# Designing a minibinder for an Amphi-Trp domain-containing protein

The target is an Amphi-Trp domain-containing protein from Thermodesulfobacteriota.

Target sequence: MAFEEKFEFESLQDSQTIKDFLESLIQGIENKKIQLSTNGDEILLQPNNMLKFQVKARRKKDTSKLVLKISWKNSDKGDPLDKDPIVINT

Starting binder sequence: SPLYIEVIARIKKDGRAFVLINGEEREADYDPDARILTVEIDGEKYVINLSEATLIDAKGETYKAEEFKHLVINANISIPYARFKKISQ

Every structure and binding effect described here is computed, and none has been measured.

## Step 1: F68L/V72A/N74S

Could F68L/V72A/N74S boost binding to the target?

Result: No, predicted binding falls, and the variant cannot be placed reliably. In the starting binder, Phe68 and Val72 hydrogen-bond through their backbones to target Asn39 and Ser37. Binder Asn74, in a loop, uses its side chain to bond to the backbone of target Lys33 and Gln35. Serine may be too short for that, though any of the mutations could be responsible.

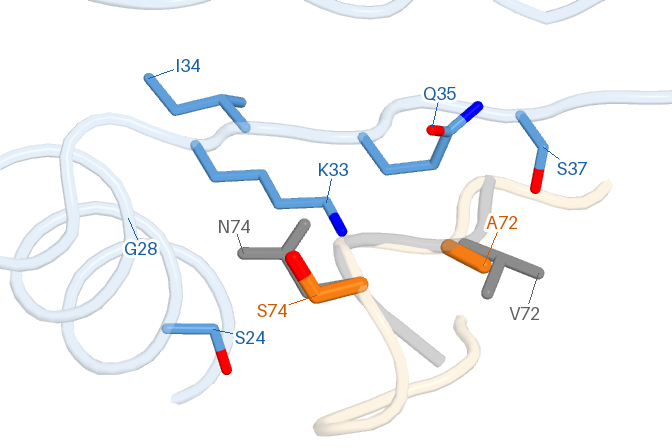
N74S and V72A near target Lys33, Gln35 and Ser37, with old side chains gray, new ones orange and target residues blue. In every panel, a dashed line is a polar contact in that particular model; a bond that most other predictions lack is treated as absent in the text.

## Step 2: L20A/L71Q/N74D

Is predicted binding lower or higher after L20A/L71Q/N74D?

Result: Lower, with no trustworthy pose. Binder Leu20 rests against target Asp14, and binder Leu71 against target Phe7, Phe9 and Phe21. Glutamine plausibly suits that aromatic patch poorly, while aspartate at 74 lacks asparagine's hydrogen-bond donor. These effects cannot be separated.

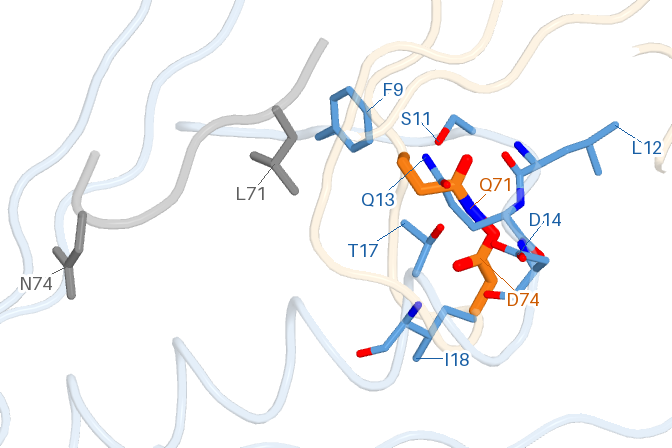
L71Q and N74D laid onto the earlier design's pose, with target Phe9, Ser11 and Leu12.

## Step 3: H70T/V72Y/I79Y

Is H70T/V72Y/I79Y expected to enhance or reduce affinity?

Result: It is expected to reduce it, and the binding geometry becomes uncertain. Binder His70 hydrogen-bonds to target Thr38 and Asn39, Val72 pairs with the target strand, and Ile79 lies against Thr17 and Phe21 of the target helix. Tyrosine may crowd that helix, but this step does not isolate it.

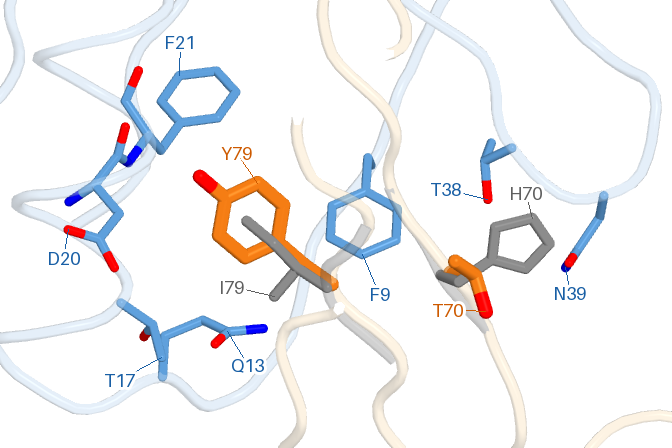
I79Y and H70T with target Thr17, Phe21, Thr38 and Asn39.

## Step 4: R10G

Could R10G strengthen binding?

Result: No, it likely weakens binding, and no dependable complex emerges. Arg10, on the binder's first strand, lies along target Gln16 and Thr17 and forms a salt bridge with target Asp20. Glycine offers neither packing nor charge, and its flexibility may also loosen the strand.

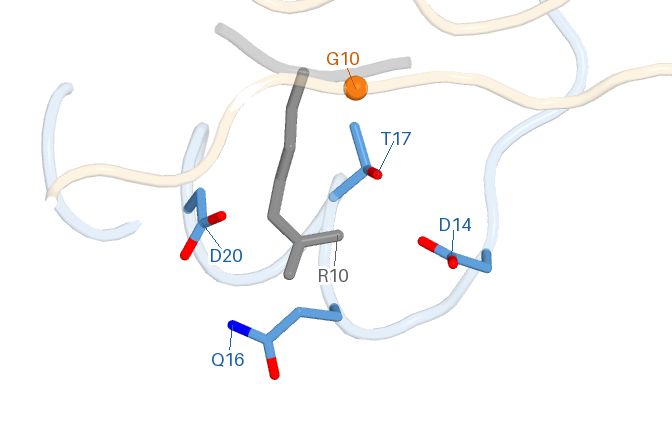
R10G beside target Gln16, Thr17 and Asp20.

## Step 5: L20M/I73T/N74Q

Does modelled binding go down or up with L20M/I73T/N74Q?

Result: Down, and the binder's placement is unclear. Binder Ile73 sits among target Phe21, Ser24, Leu25 and Leu36, a mostly nonpolar pocket between helix and strand. Threonine's hydroxyl may be unwelcome there, although the longer side chains at binder positions 20 and 74 could also contribute.

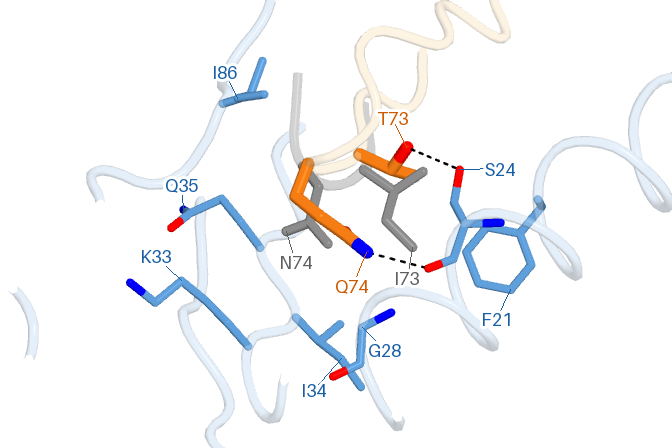
I73T and N74Q near target Phe21, Ser24, Lys33 and Gln35.

## Step 6: I73L

Should we expect I73L to raise or lower affinity?

Result: It is expected to raise it, so this variant replaces the starting design as the parent sequence. Binder Leu73 touches the same target residues as isoleucine, and binder Ile77 now also reaches target Phe21. Leucine has the same size but branches farther from the backbone, which may let it and its neighbours settle more snugly.

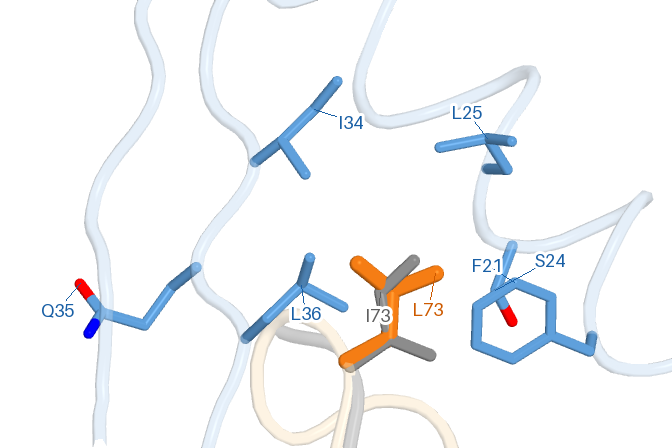
I73L among target Phe21, Ser24, Leu25 and Leu36.

## Step 7: L73F

Could L73F tighten binding?

Result: No, predicted binding drops sharply, leaving no credible pose. Phenylalanine is hydrophobic like leucine, but its rigid ring is probably too large or the wrong shape for the space between target Phe21, Leu25 and Leu36.

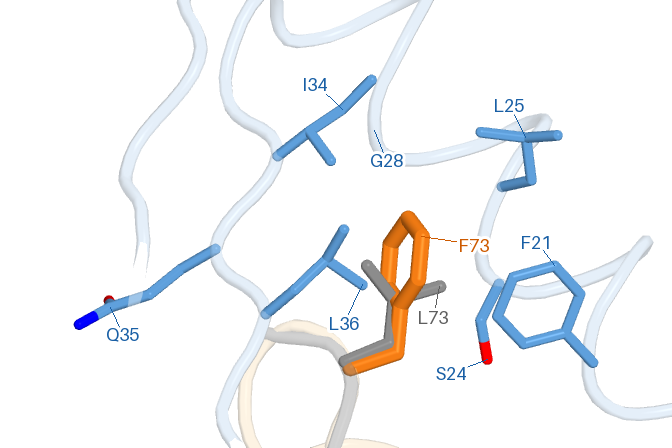
L73F with target Phe21, Leu25, Ile34 and Leu36.

## Step 8: R10Q

Is computed binding weaker or stronger after R10Q?

Result: Weaker, and the complex is poorly defined. In the parent sequence, Arg10 hydrogen-bonds to target Thr17 as well as pairing with target Asp20. Glutamine can form hydrogen bonds but is shorter and neutral. Together with R10G, this suggests that arginine's charge, reach or both matter.

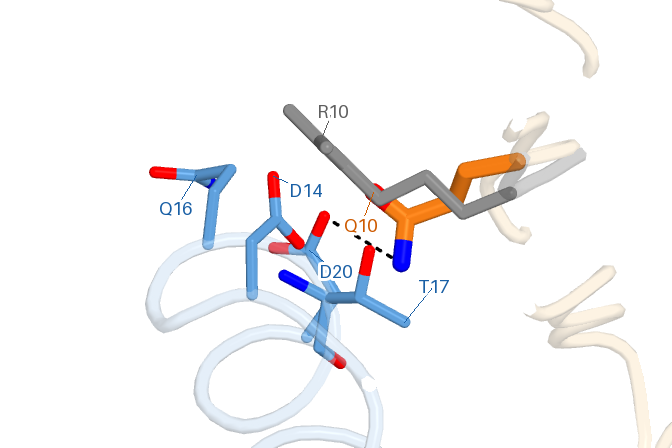
R10Q near target Gln16, Thr17 and Asp20.

## Step 9: E6Q/K69N/L73V

Is E6Q/K69N/L73V predicted to help or hurt affinity?

Result: It is predicted to hurt greatly, with no reliable docking arrangement. Binder Glu6 only grazes target Leu12, whereas binder Lys69 lies across target Phe9 and Ser11 and bonds to the backbone of target Glu10. Asparagine may fall short of those partners, and valine may underfill the pocket around binder position 73. Either or both could explain the loss.

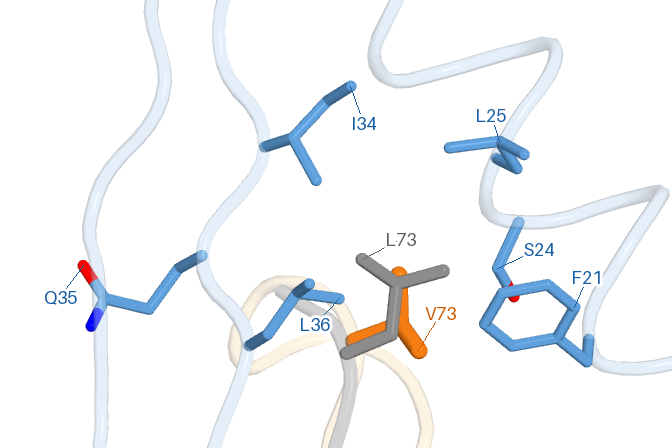
L73V among target Phe21, Leu25 and Leu36.

## Step 10: R10Q/F68W/N74H

Could R10Q/F68W/N74H improve binding?

Result: No, binding is likely much weaker, and the pose is unresolved. R10Q, already unfavorable alone, removes the charge facing target Asp20. Histidine may also fail to reproduce binder Asn74's bonds to the target backbone. The effect of the larger ring at binder position 68 is unknown.

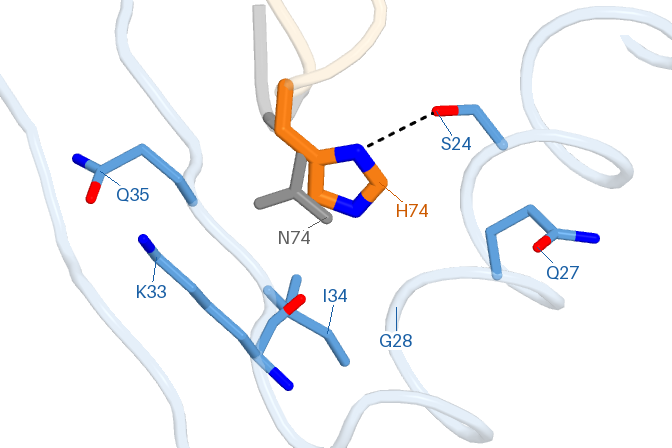
N74H near target Lys33, Ile34 and Gln35.

## Step 11: E25D/A53L/H70E

Does E25D/A53L/H70E leave predicted binding lower or higher?

Result: Higher, and all three mutations join the parent sequence. Binder Glu70 keeps the backbone bond to target Thr38 but loses histidine's contacts with target Asn39. Binder Asp25 remains near the like charge of target Asp14, and position 53 has no lasting target contact before or after. Binder Arg10 also loses its bond to target Thr17. These contacts do not explain the gain.

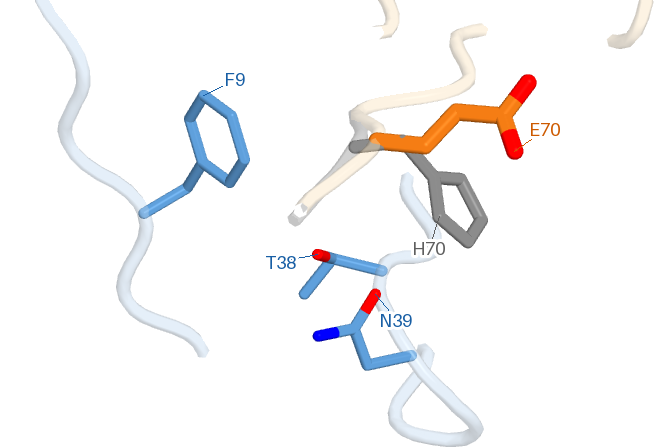
H70E with target Phe9, Thr38 and Asn39.

## Step 12: E70R/L73T/I79T

Is E70R/L73T/I79T expected to be affinity-enhancing or affinity-reducing?

Result: It is expected to be strongly reducing, and no convincing pose remains. Binder Leu73 and Ile79 both cover target Phe21, so smaller, polar threonines probably weaken the hydrophobic core of the interface. The charge reversal at binder position 70 cannot be judged separately.

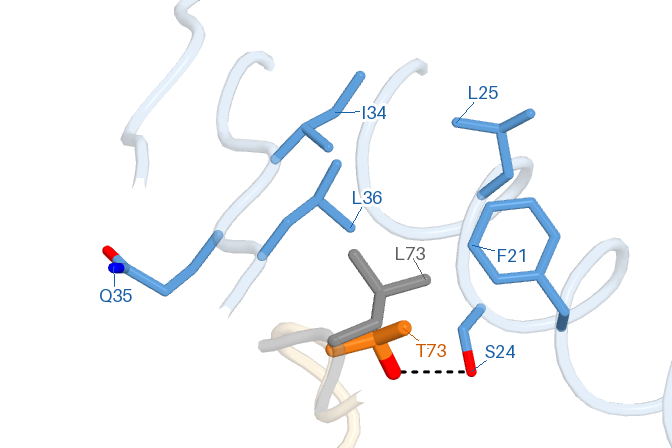
L73T near target Phe21, Ser24, Leu25 and Leu36.

## Step 13: L20T/V72D/P80F

Could L20T/V72D/P80F boost affinity?

Result: Yes, predicted binding rises greatly, and these mutations are carried into the parent sequence. Binder Thr20 hydrogen-bonds to target Asp14, which leucine merely touched. Binder Phe80 makes a new backbone bond to target Gln13, perhaps because replacing proline frees a backbone NH. Binder Asp72 keeps the strand pairing with target Ser37.

Elsewhere on the binder, Ile8 reaches target Asp14, Leu71 reaches target Leu36 and Arg10 regains its bond to target Thr17, while Asn74 stops touching target Ile34. The new hydrogen bonds are a plausible source of the gain, but no single mutation can take the credit.

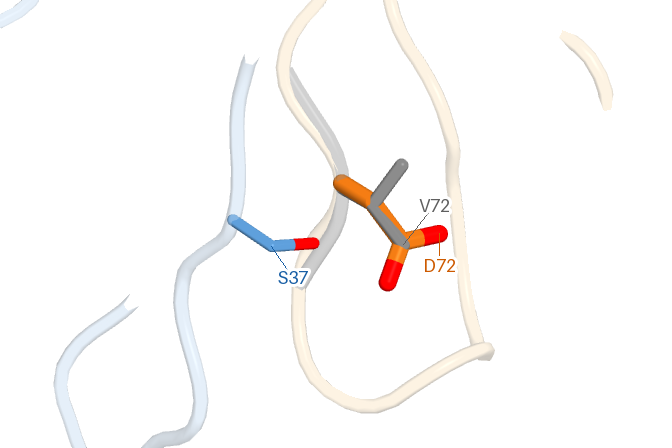
V72D beside target Ser37.

## Step 14: L73W

Is modelled binding lower or higher after L73W?

Result: Much lower. Binder Trp73 keeps leucine's partners and extends to target Gly28 and Ile34. Next door, binder Asn74 now leans on target Gln35 but loses its side-chain bonds to the backbone of target Lys33 and Gln35. The bulky ring seems to displace the loop, so touching more of the target need not mean fitting it better.

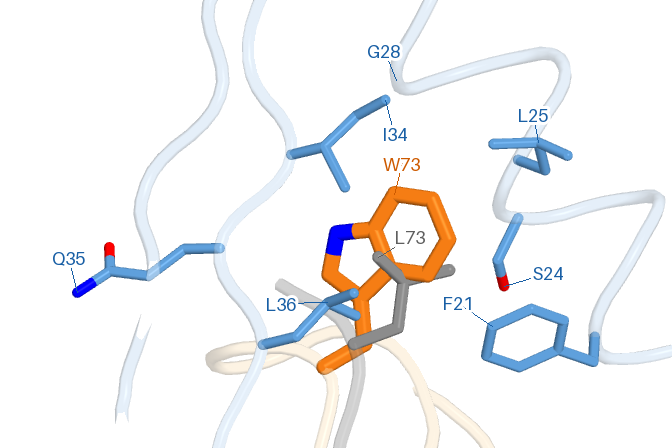
L73W with target Phe21, Leu25, Gly28, Ile34 and Leu36.

## Step 15: E6R/I8P/D25E

Should E6R/I8P/D25E be expected to increase or decrease affinity?

Result: A large decrease is expected. Binder Ile8 spans target Leu12, Gln13 and Asp14, but proline retains only Gln13. Binder Arg6 loses glutamate's light touch on target Leu12, Glu25 stays near target Asp14, and Ile79 shifts from target Gln13 to Phe9. Proline disrupts strand hydrogen bonding and is the likeliest cause, though it is not tested alone.

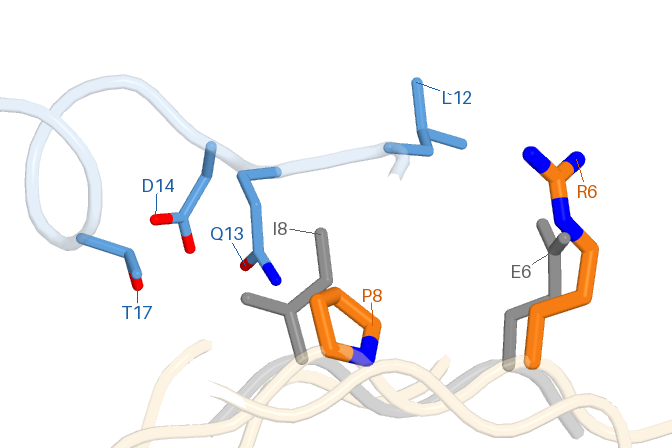
I8P and E6R near target Leu12, Gln13 and Asp14.

## Step 16: A9K/D25A/I77T

Could A9K/D25A/I77T make binding stronger?

Result: No, it likely makes binding far weaker, and the binder has no well-supported position. D25A removes a negative charge near target Asp14, which might be expected to help. However, threonine may cover target Asp20 and Phe21 less well than binder Ile77, and lysine adds bulk and charge where binder Ala9 just brushes target Thr17. Their separate effects are unknown.

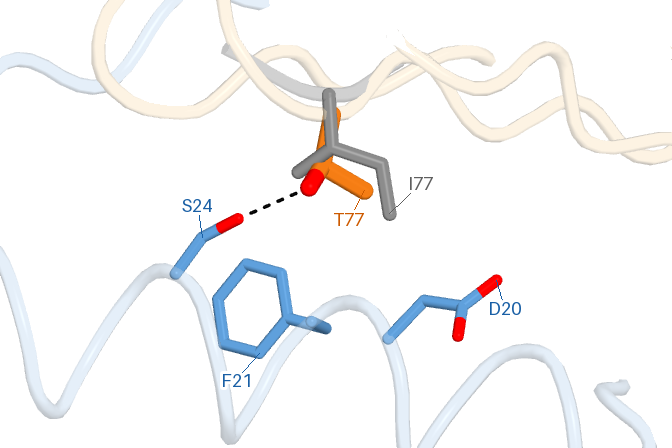
I77T beside target Asp20, Phe21 and Ser24.

## Step 17: N74S

Does predicted binding fall or rise with N74S alone?

Result: It falls steeply. Binder Ser74 keeps both main-chain and side-chain bonds to the backbone of target Gln35, but the bond to target Lys33 disappears. Binder Asn76 also loses its bond to target Ser24. Asparagine's amide appears to have the right length and geometry to anchor this loop, consistent with the losses in every variant that replaces it.

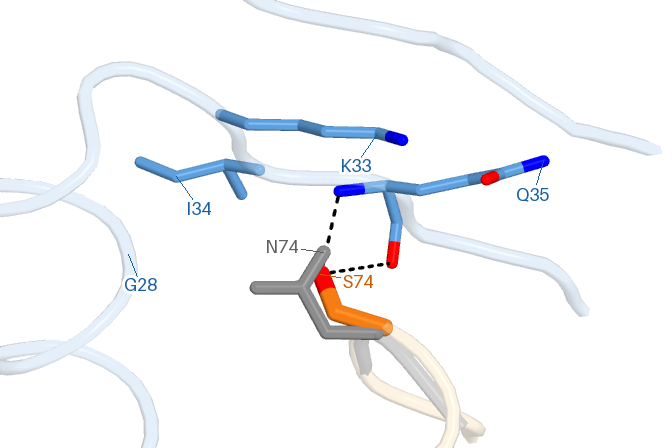
N74S near target Lys33, Ile34 and Gln35.

## What this target wants from a binder

The best design comes from step 13 and combines L20T, E25D, A53L, H70E, V72D, I73L and P80F. Its interface is modelled with confidence, and its predicted binding is far better than that of the starting design.

Final binder sequence: SPLYIEVIARIKKDGRAFVTINGEDREADYDPDARILTVEIDGEKYVINLSELTLIDAKGETYKAEEFKELDLNANISIFYARFKKISQ

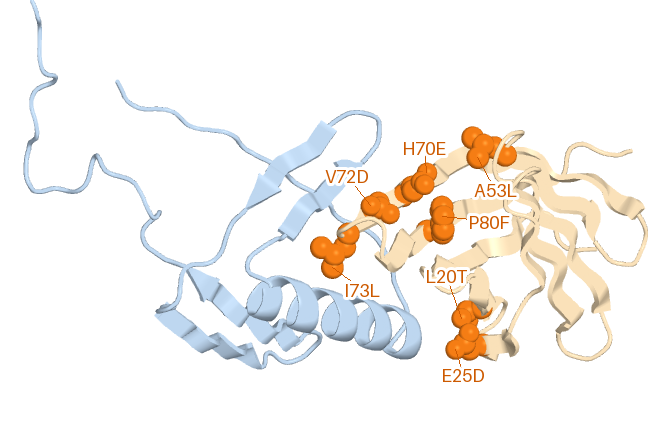
The final complex, with the target pale blue, the binder pale orange and side chains that differ from the start as orange spheres.

The predictions favor a binder that pairs its backbone with the target strand at Gln35 and Ser37 and lays aliphatic side chains around target Phe21. Leucine is the best residue tried at binder position 73, ahead of isoleucine, while aromatic rings fare much worse. Binder Leu71, Ile77 and Ile79 complete this core. Polar replacements there all accompany predicted losses, although only in combinations.

Around the core, the models favor binder Arg10 facing target Asp20, which binder Lys12 also pairs with, and binder Asn74 bridging the backbone of target Lys33 and Gln35. Binder Ile8 and Lys69 add packing along the target loop from Phe9 to Asp14. A hydroxyl at binder position 20 and a non-proline residue at 80 look useful, though they are only tested together with V72D. Binder positions 70 and 72 bond through their backbones and can accommodate acidic side chains.

The predictions argue most clearly against enlarging binder Leu73, replacing Arg10 with a shorter neutral residue or shortening Asn74. With less certainty, they also discourage making the core polar or putting proline into the binder's first strand.